Interviewer: The target is a bacterial cupin domain-containing protein: MSSLESKSFSTPDETRRFADKGAAEMVVLAGDTVFKDRFEPGWRWSEHVRPLAGTDTCQSPHLLYVVSGRMHFLMDGGTEGEVGPNEVARIEPGHDAWVVGDDACVLVDFGASATYALPAQRTAGAKA

The starting minibinder is: SEEEARREALKRFLRNQIELLIELIREYEERKARGEVSEEDEERFERRAKRLLAIIKQTIALL

Designer: Every structure and outcome here is a computed prediction, not a laboratory measurement.

Interviewer: The first candidate is R6Y/A9L/E19Y. Binder Arg6 hydrogen-bonds to the target backbone at Pro51, Leu52 and Ala120, Ala9 touches target Leu52, and Glu19 forms a salt bridge with target Arg17. Does this weaken or strengthen binding?

Designer: It weakens predicted binding greatly, so the starting design remains the current lead. Leu9 adds contact with target Pro51, but Tyr6 keeps only the Ala120 hydrogen bond and Tyr19 hardly reaches Arg17. The lost polar contacts may outweigh the added packing.

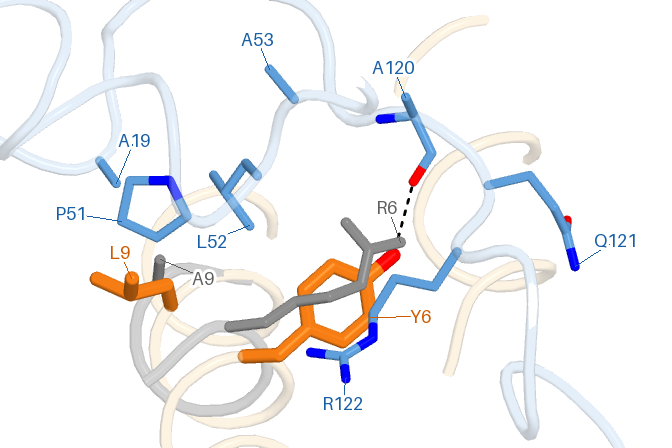
R6Y/A9L near target Pro51, Leu52 and Ala120, with old side chains gray, new ones orange and target residues blue. In every panel, a dashed line is a polar contact in that particular model; the description keeps to bonds found in a majority of the models.

Interviewer: In Q17N/L20E/R51S, binder Gln17 bonds to the backbone of target Arg17, Leu20 covers target Thr15 through Arg17, and Arg51 pairs with target Glu14 near Arg16. What happens to affinity?

Designer: Predicted affinity rises, and this becomes the current lead. Asn17 keeps the bond and adds packing on target Arg17, Glu20 touches only Arg17, and Ser51 hydrogen-bonds to Glu14. Binder Arg47 gains a salt bridge to target Asp13, while Glu19 and Glu23 lose theirs. A snugger amide and less repulsion near target Arg16 may both help.

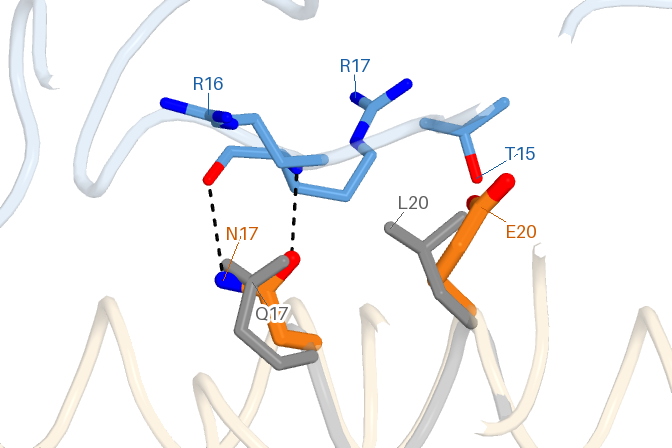
L20E/Q17N beside target Thr15, Arg16 and Arg17.

Interviewer: Binder Asn16 bonds to the target backbone at Phe18 and Ala19, while Arg44 and Arg48 touch target Thr11 and Pro12. Is binding lower or higher after N16D/R44L/R48H?

Designer: Much lower in the prediction, with no reliable placement of the binder. Aspartate lacks asparagine's hydrogen-bond donor, which could matter against that backbone, though both arginines change too.

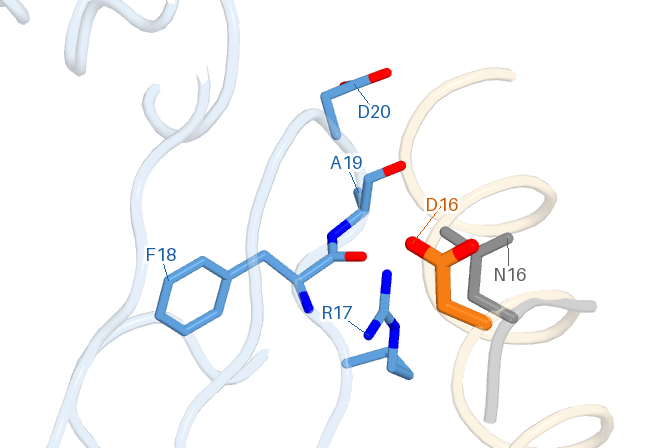
N16D overlaid on the lead's pose, near target Phe18 and Ala19.

Interviewer: What should I expect from R6E/N17W/R44T? Binder Arg6 bonds to the backbone of target Leu52 and Ala120, Asn17 to that of target Arg17, and Arg44 touches target Thr11.

Designer: Expect sharply diminished binding. The binder shifts, Glu6 merely touches target Pro51, Trp17 rests on target Arg16, and Thr44 makes no lasting contact. Those backbone bonds probably help hold the helix in position.

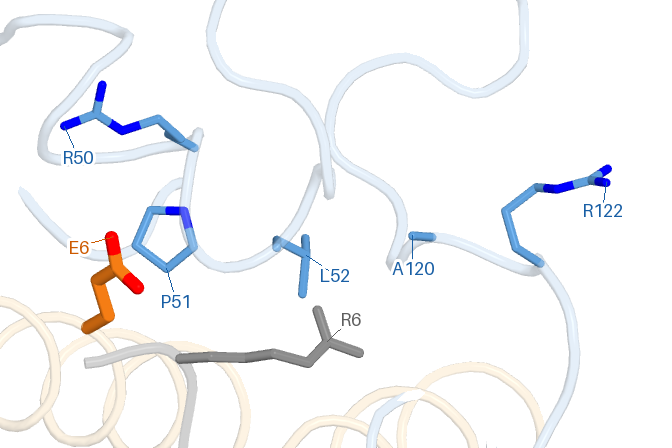
R6E near target Pro51, Leu52 and Arg122.

Interviewer: R6Y/N16W/Q58T replaces the binder's backbone-bonding Arg6 and Asn16, plus Gln58, which grazes target Gln121. Weaker or stronger?

Designer: Far weaker, as modelled, and the binding mode is uncertain. Tryptophan may be too bulky for Asn16's place against the target loop, but Tyr6 could contribute as well.

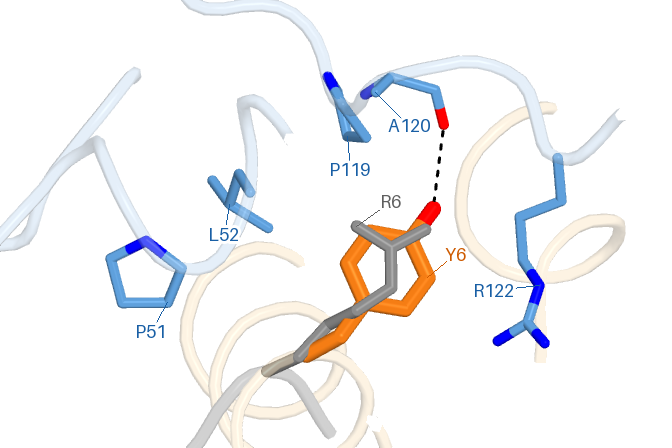
R6Y near target Pro51, Leu52 and Ala120.

Interviewer: In E2D/R6T/E20L, binder Glu2 has no steady partner, Arg6 makes its backbone bonds close to target Arg122, and Glu20 touches target Arg17. What does this do to affinity?

Designer: It raises predicted affinity, and all three substitutions enter the current lead. Asp2 stays free, Thr6 packs on target Pro51 and bonds to its backbone, and Leu20 again covers target Thr15 through Arg17. Binder Glu23 regains its salt bridge. Broader packing and the removal of a positive charge near Arg122 are plausible reasons.

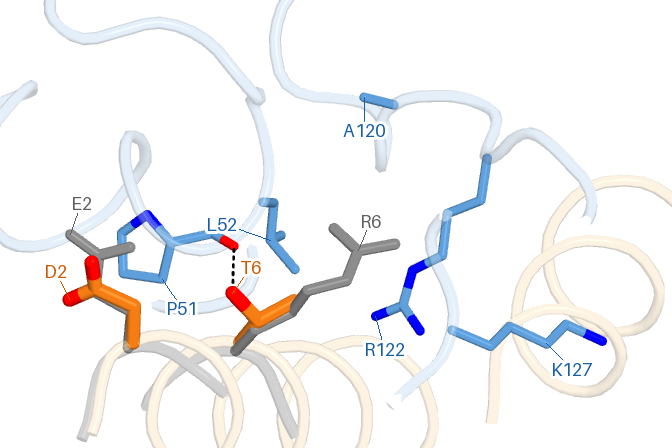
R6T/E2D with target Pro51, Leu52 and Arg122.

Interviewer: Binder Ala9 touches target Leu52, Phe13 nestles among target Phe18, Ala19, Leu52, Leu118 and Pro119, and Arg47 pairs with target Asp13. Lower or higher after A9F/F13W/R47H?

Designer: Predicted binding is far lower, without a dependable pose. Two enlarged side chains may crowd the hydrophobic patch, and mostly neutral histidine is a poor salt-bridge partner.

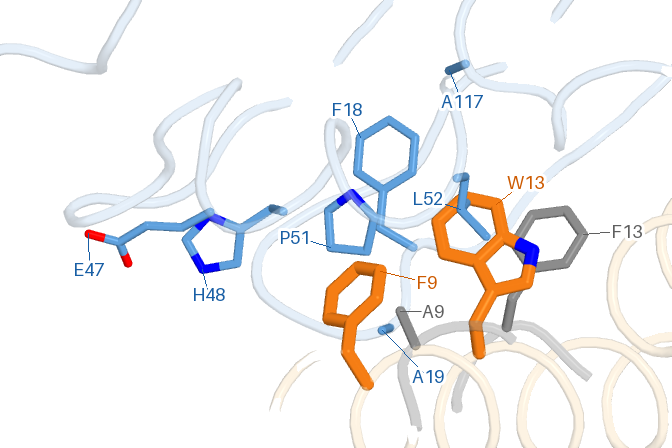
F13W/A9F near target Phe18, Ala19 and Leu52.

Interviewer: What is the expected effect of L10R/N17S/L52T? Binder Leu10 contacts target Leu52 and Pro119, Asn17 holds target Arg17, and the binder's own Leu52 touches target Thr15.

Designer: A large expected loss of binding. Arg10 keeps only target Leu52, while Ser17 and Thr52 lose steady contact. Charge probably suits that nonpolar patch poorly, and the smaller residues seem to fall short.

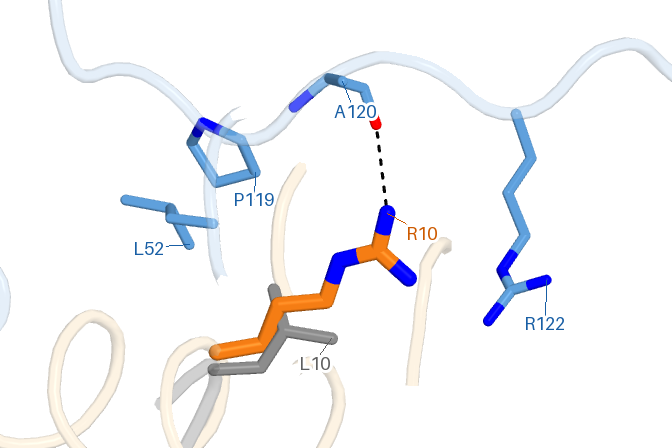
L10R near target Leu52 and Pro119.

Interviewer: N16Q/E19K/A61F changes binder Asn16 on the target's Phe18 and Ala19 backbone, Glu19 at the fringe of target Arg17, and Ala61, which has no partner. Does binding weaken or strengthen?

Designer: It weakens severely in the prediction, and no convincing complex emerges. Glutamine keeps the amide but may overshoot the backbone, while Lys19 could repel target Arg17.

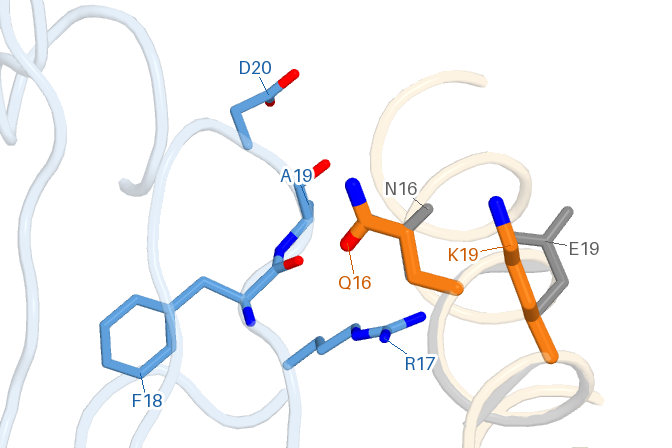
N16Q/E19K overlaid on the lead's pose, near target Arg17 through Asp20.

Interviewer: With A5L/F13L/A61M, binder Ala5 brushes target Pro51, Phe13 fills the hydrophobic patch, and Ala61 is free. What happens to affinity?

Designer: Predicted affinity holds steady, so the current lead stays. Leu5 and Met61 add no real contact. Leu13 keeps target Phe18, Ala19 and Pro119 but loses Leu52 and Leu118, while binder Arg12 gains contact with target Ala19 and Asp20. An aromatic ring apparently isn't essential here.

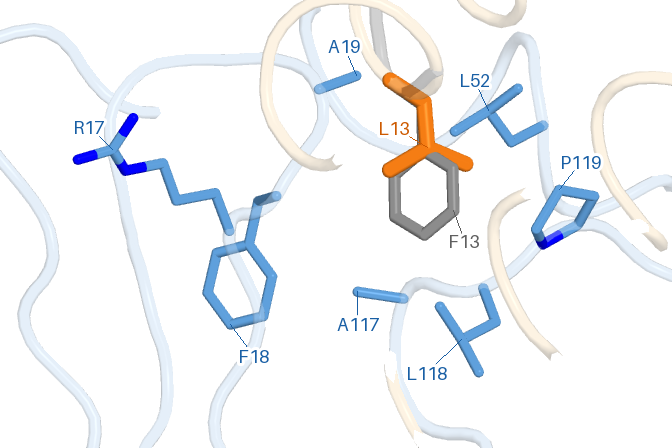
F13L among target Phe18, Ala19 and Pro119.

Interviewer: N16F/R47K/A61T replaces the binder's backbone-bonding Asn16, the Arg47 paired with target Asp13, and the free Ala61. Is binding lower or higher?

Designer: Much lower, as computed, with the binder's position unresolved. Lysine preserves the charge, so I suspect Phe16, whose ring cannot replace the amide's hydrogen bonds.

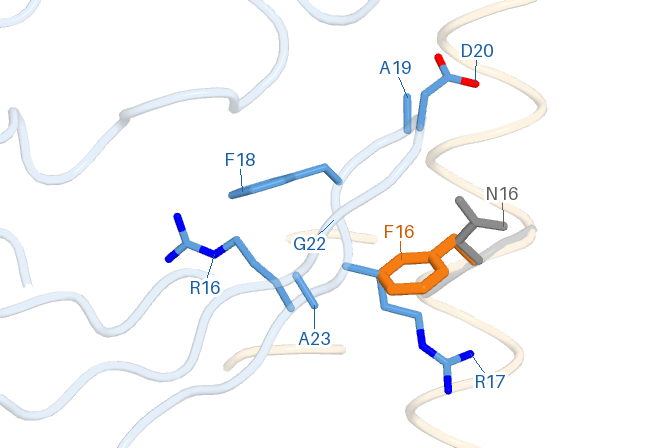
N16F overlaid on the lead's pose, near target Arg17 through Asp20.

Interviewer: And F13M/N17G/L20M? Binder Phe13 sits in the hydrophobic patch, Asn17 bonds to target Arg17, and Leu20 covers the target's Thr15 through Arg17 strand.

Designer: Binding is expected to fall steeply, and no pose is trustworthy. Glycine removes the amide and can loosen a helix, while flexible methionines may pack less firmly.

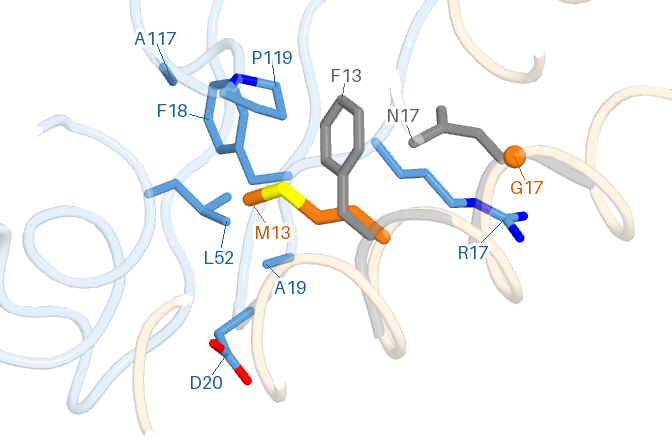
F13M/N17G overlaid on the lead's pose, near target Arg17, Phe18 and Leu52.

Interviewer: In N17Q/E42R/A49V, binder Asn17 both packs against and bonds to target Arg17, whereas Glu42 and Ala49 have no steady target contact. Weaker or stronger?

Designer: Predicted binding is much weaker. Gln17 keeps the bond without the packing, and Arg42 and Val49 stay off the target. Binder Leu52 and Ile55 also lose target Thr15 and Arg16. The shorter amide may seat the helices better, though the other substitutions could act indirectly.

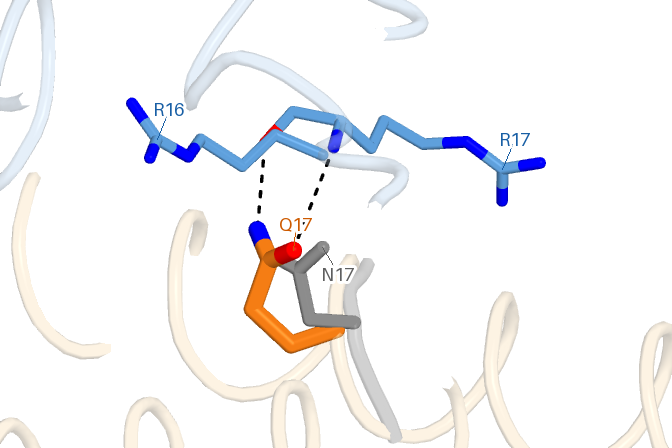
N17Q beside target Arg16 and Arg17.

Interviewer: Binder Ala9 touches target Leu52, Phe13 spans the patch from target Phe18 to Pro119, and Thr59 skims target Pro119. What does A9Y/F13W/T59V do to affinity?

Designer: It lowers predicted affinity greatly. Tyr9 gains packing and a backbone bond to target His48, Trp13 bonds to the backbone of target Arg17, and Val59 remains marginal. But Trp13 misses target Leu118 and Pro119, and binder Thr6 and Leu10 lose target Pro51 and Leu52, respectively. The larger rings seem to displace existing contacts.

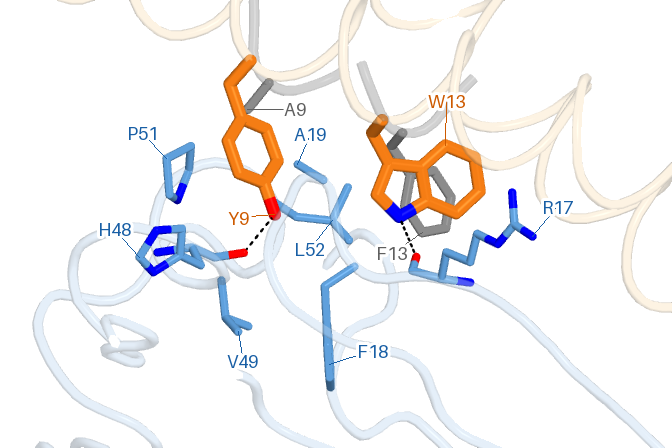
F13W/A9Y near target Arg17, His48 and Leu52.

Interviewer: N17Q/L20N/L52I changes binder Asn17, Leu20 and Leu52, which all lie against the target's Thr15 through Arg17 strand. Lower or higher?

Designer: Far lower predicted binding. Gln17 again bonds without packing, Asn20 bonds to the backbone of target Thr15 but loses Arg16, and Ile52 scarcely reaches Thr15. The new polar contact apparently cannot make up for thinner packing.

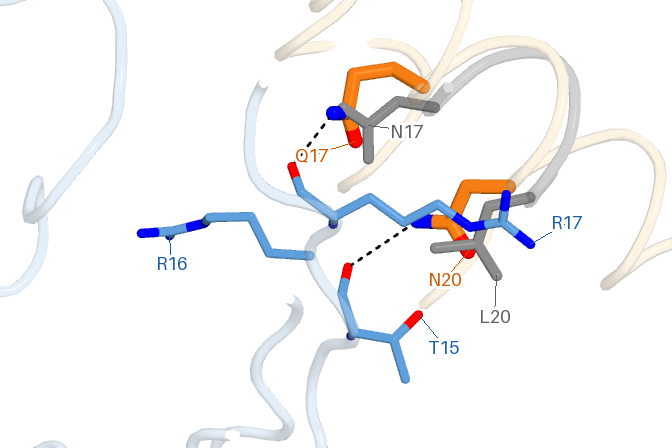
L20N/N17Q along target Thr15, Arg16 and Arg17.

Interviewer: What is expected of T6R/F13W/E29K? Binder Thr6 holds target Pro51, Phe13 occupies the hydrophobic patch, and Glu29 has no partner.

Designer: Binding is expected to diminish. Arg6 bonds to the backbone of target Leu52 and Ala120, Trp13 extends to target Arg16 and Ala117, and Lys29 stays free. The extra contacts don't explain the decline, though renewed repulsion with target Arg122 might.

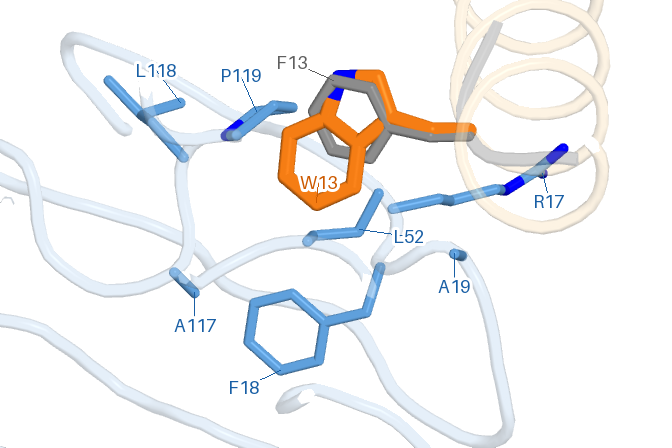
F13W among target Phe18, Leu52, Ala117 and Pro119.

Interviewer: For E3D/Q58D/T59S, binder Glu3 is free, while Gln58 and Thr59 only graze target Gln121 and Pro119. Does binding weaken or strengthen?

Designer: Neither; predicted binding is about the same, and the current lead stands. The replacements remain peripheral, which probably explains the tolerance, although binder Phe13 loses target Phe18 and Leu62 loses target Pro119.

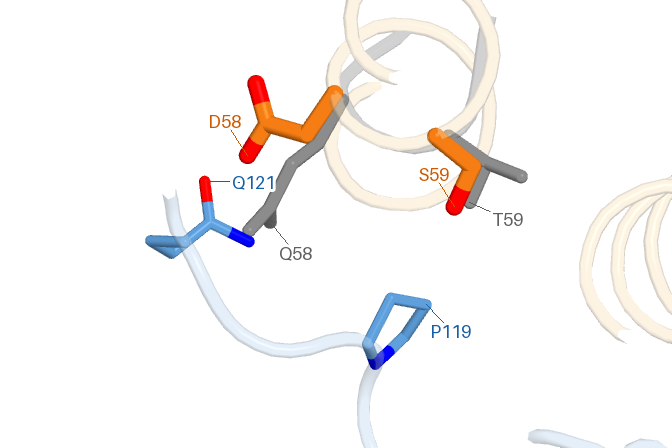
Q58D/T59S near target Pro119 and Gln121.

Interviewer: F13S/T59V/A61R replaces binder Phe13 in the hydrophobic patch, Thr59 at the edge of target Pro119, and the free Ala61. What happens to affinity?

Designer: Predicted affinity drops sharply, with no credible docking arrangement. Small, polar serine probably leaves the patch unfilled.

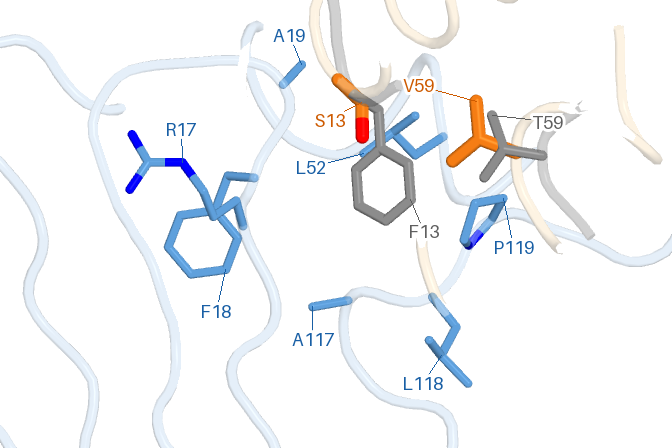
F13S/T59V near target Phe18, Leu52 and Pro119.

Interviewer: F13N/R48V/Q58S changes that same binder Phe13, along with Arg48 on target Pro12 and Gln58 near target Gln121. Is binding lower or higher?

Designer: Much lower by prediction, and the pose is again uncertain. An amide probably fits poorly among nonpolar side chains, and valine may not reach Pro12.

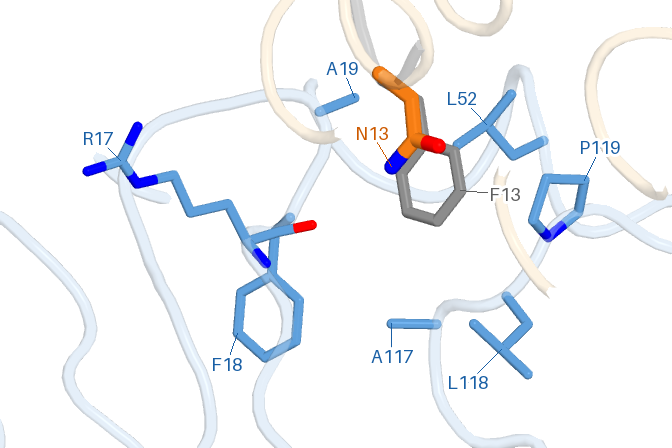
F13N overlaid on the lead's pose, near target Phe18, Leu52 and Pro119.

Interviewer: Which design is best overall?

Designer: The one carrying E2D/R6T/Q17N/R51S, with Leu20 restored. Its modelled interface is confident, and it is predicted to bind far better than the start: SDEEATREALKRFLRNNIELLIELIREYEERKARGEVSEEDEERFERRAKSLLAIIKQTIALL

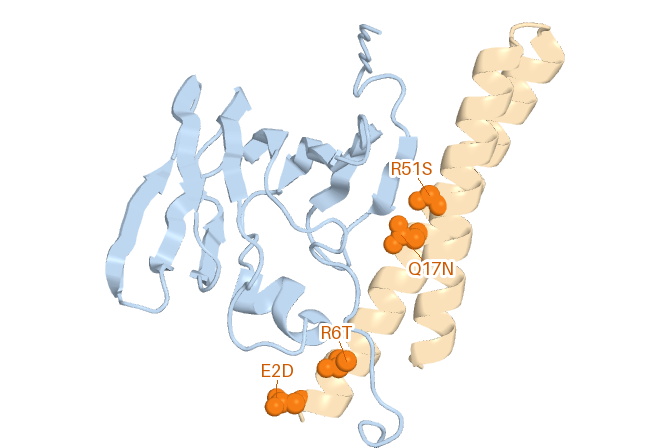
The final complex, with the target pale blue, the binder pale orange and side chains that differ from the start as orange spheres.

Interviewer: What does this target want from a binder?

Designer: Substitutions come in groups, so individual preferences are inferences. The predictions favor hydrophobic side chains of moderate size on the patch around target Phe18, Leu52 and Pro119: phenylalanine, or perhaps leucine, at binder position 13, flanked by Ala9 and Leu10. They favor short hydrogen-bonding residues against the target backbone, namely Thr6, Asn16 and Asn17. Along the target's Glu14 through Arg17 strand, binder Leu20, Ser51, Leu52 and Ile55 provide packing, while binder Arg12, Glu23 and Arg47 pair with target Asp20, Arg17 and Asp13.

The predictions argue against replacing binder Asn16 or Asn17, putting tryptophan or a polar residue at 13, crowding position 9, and placing positive charge beside the target's arginines.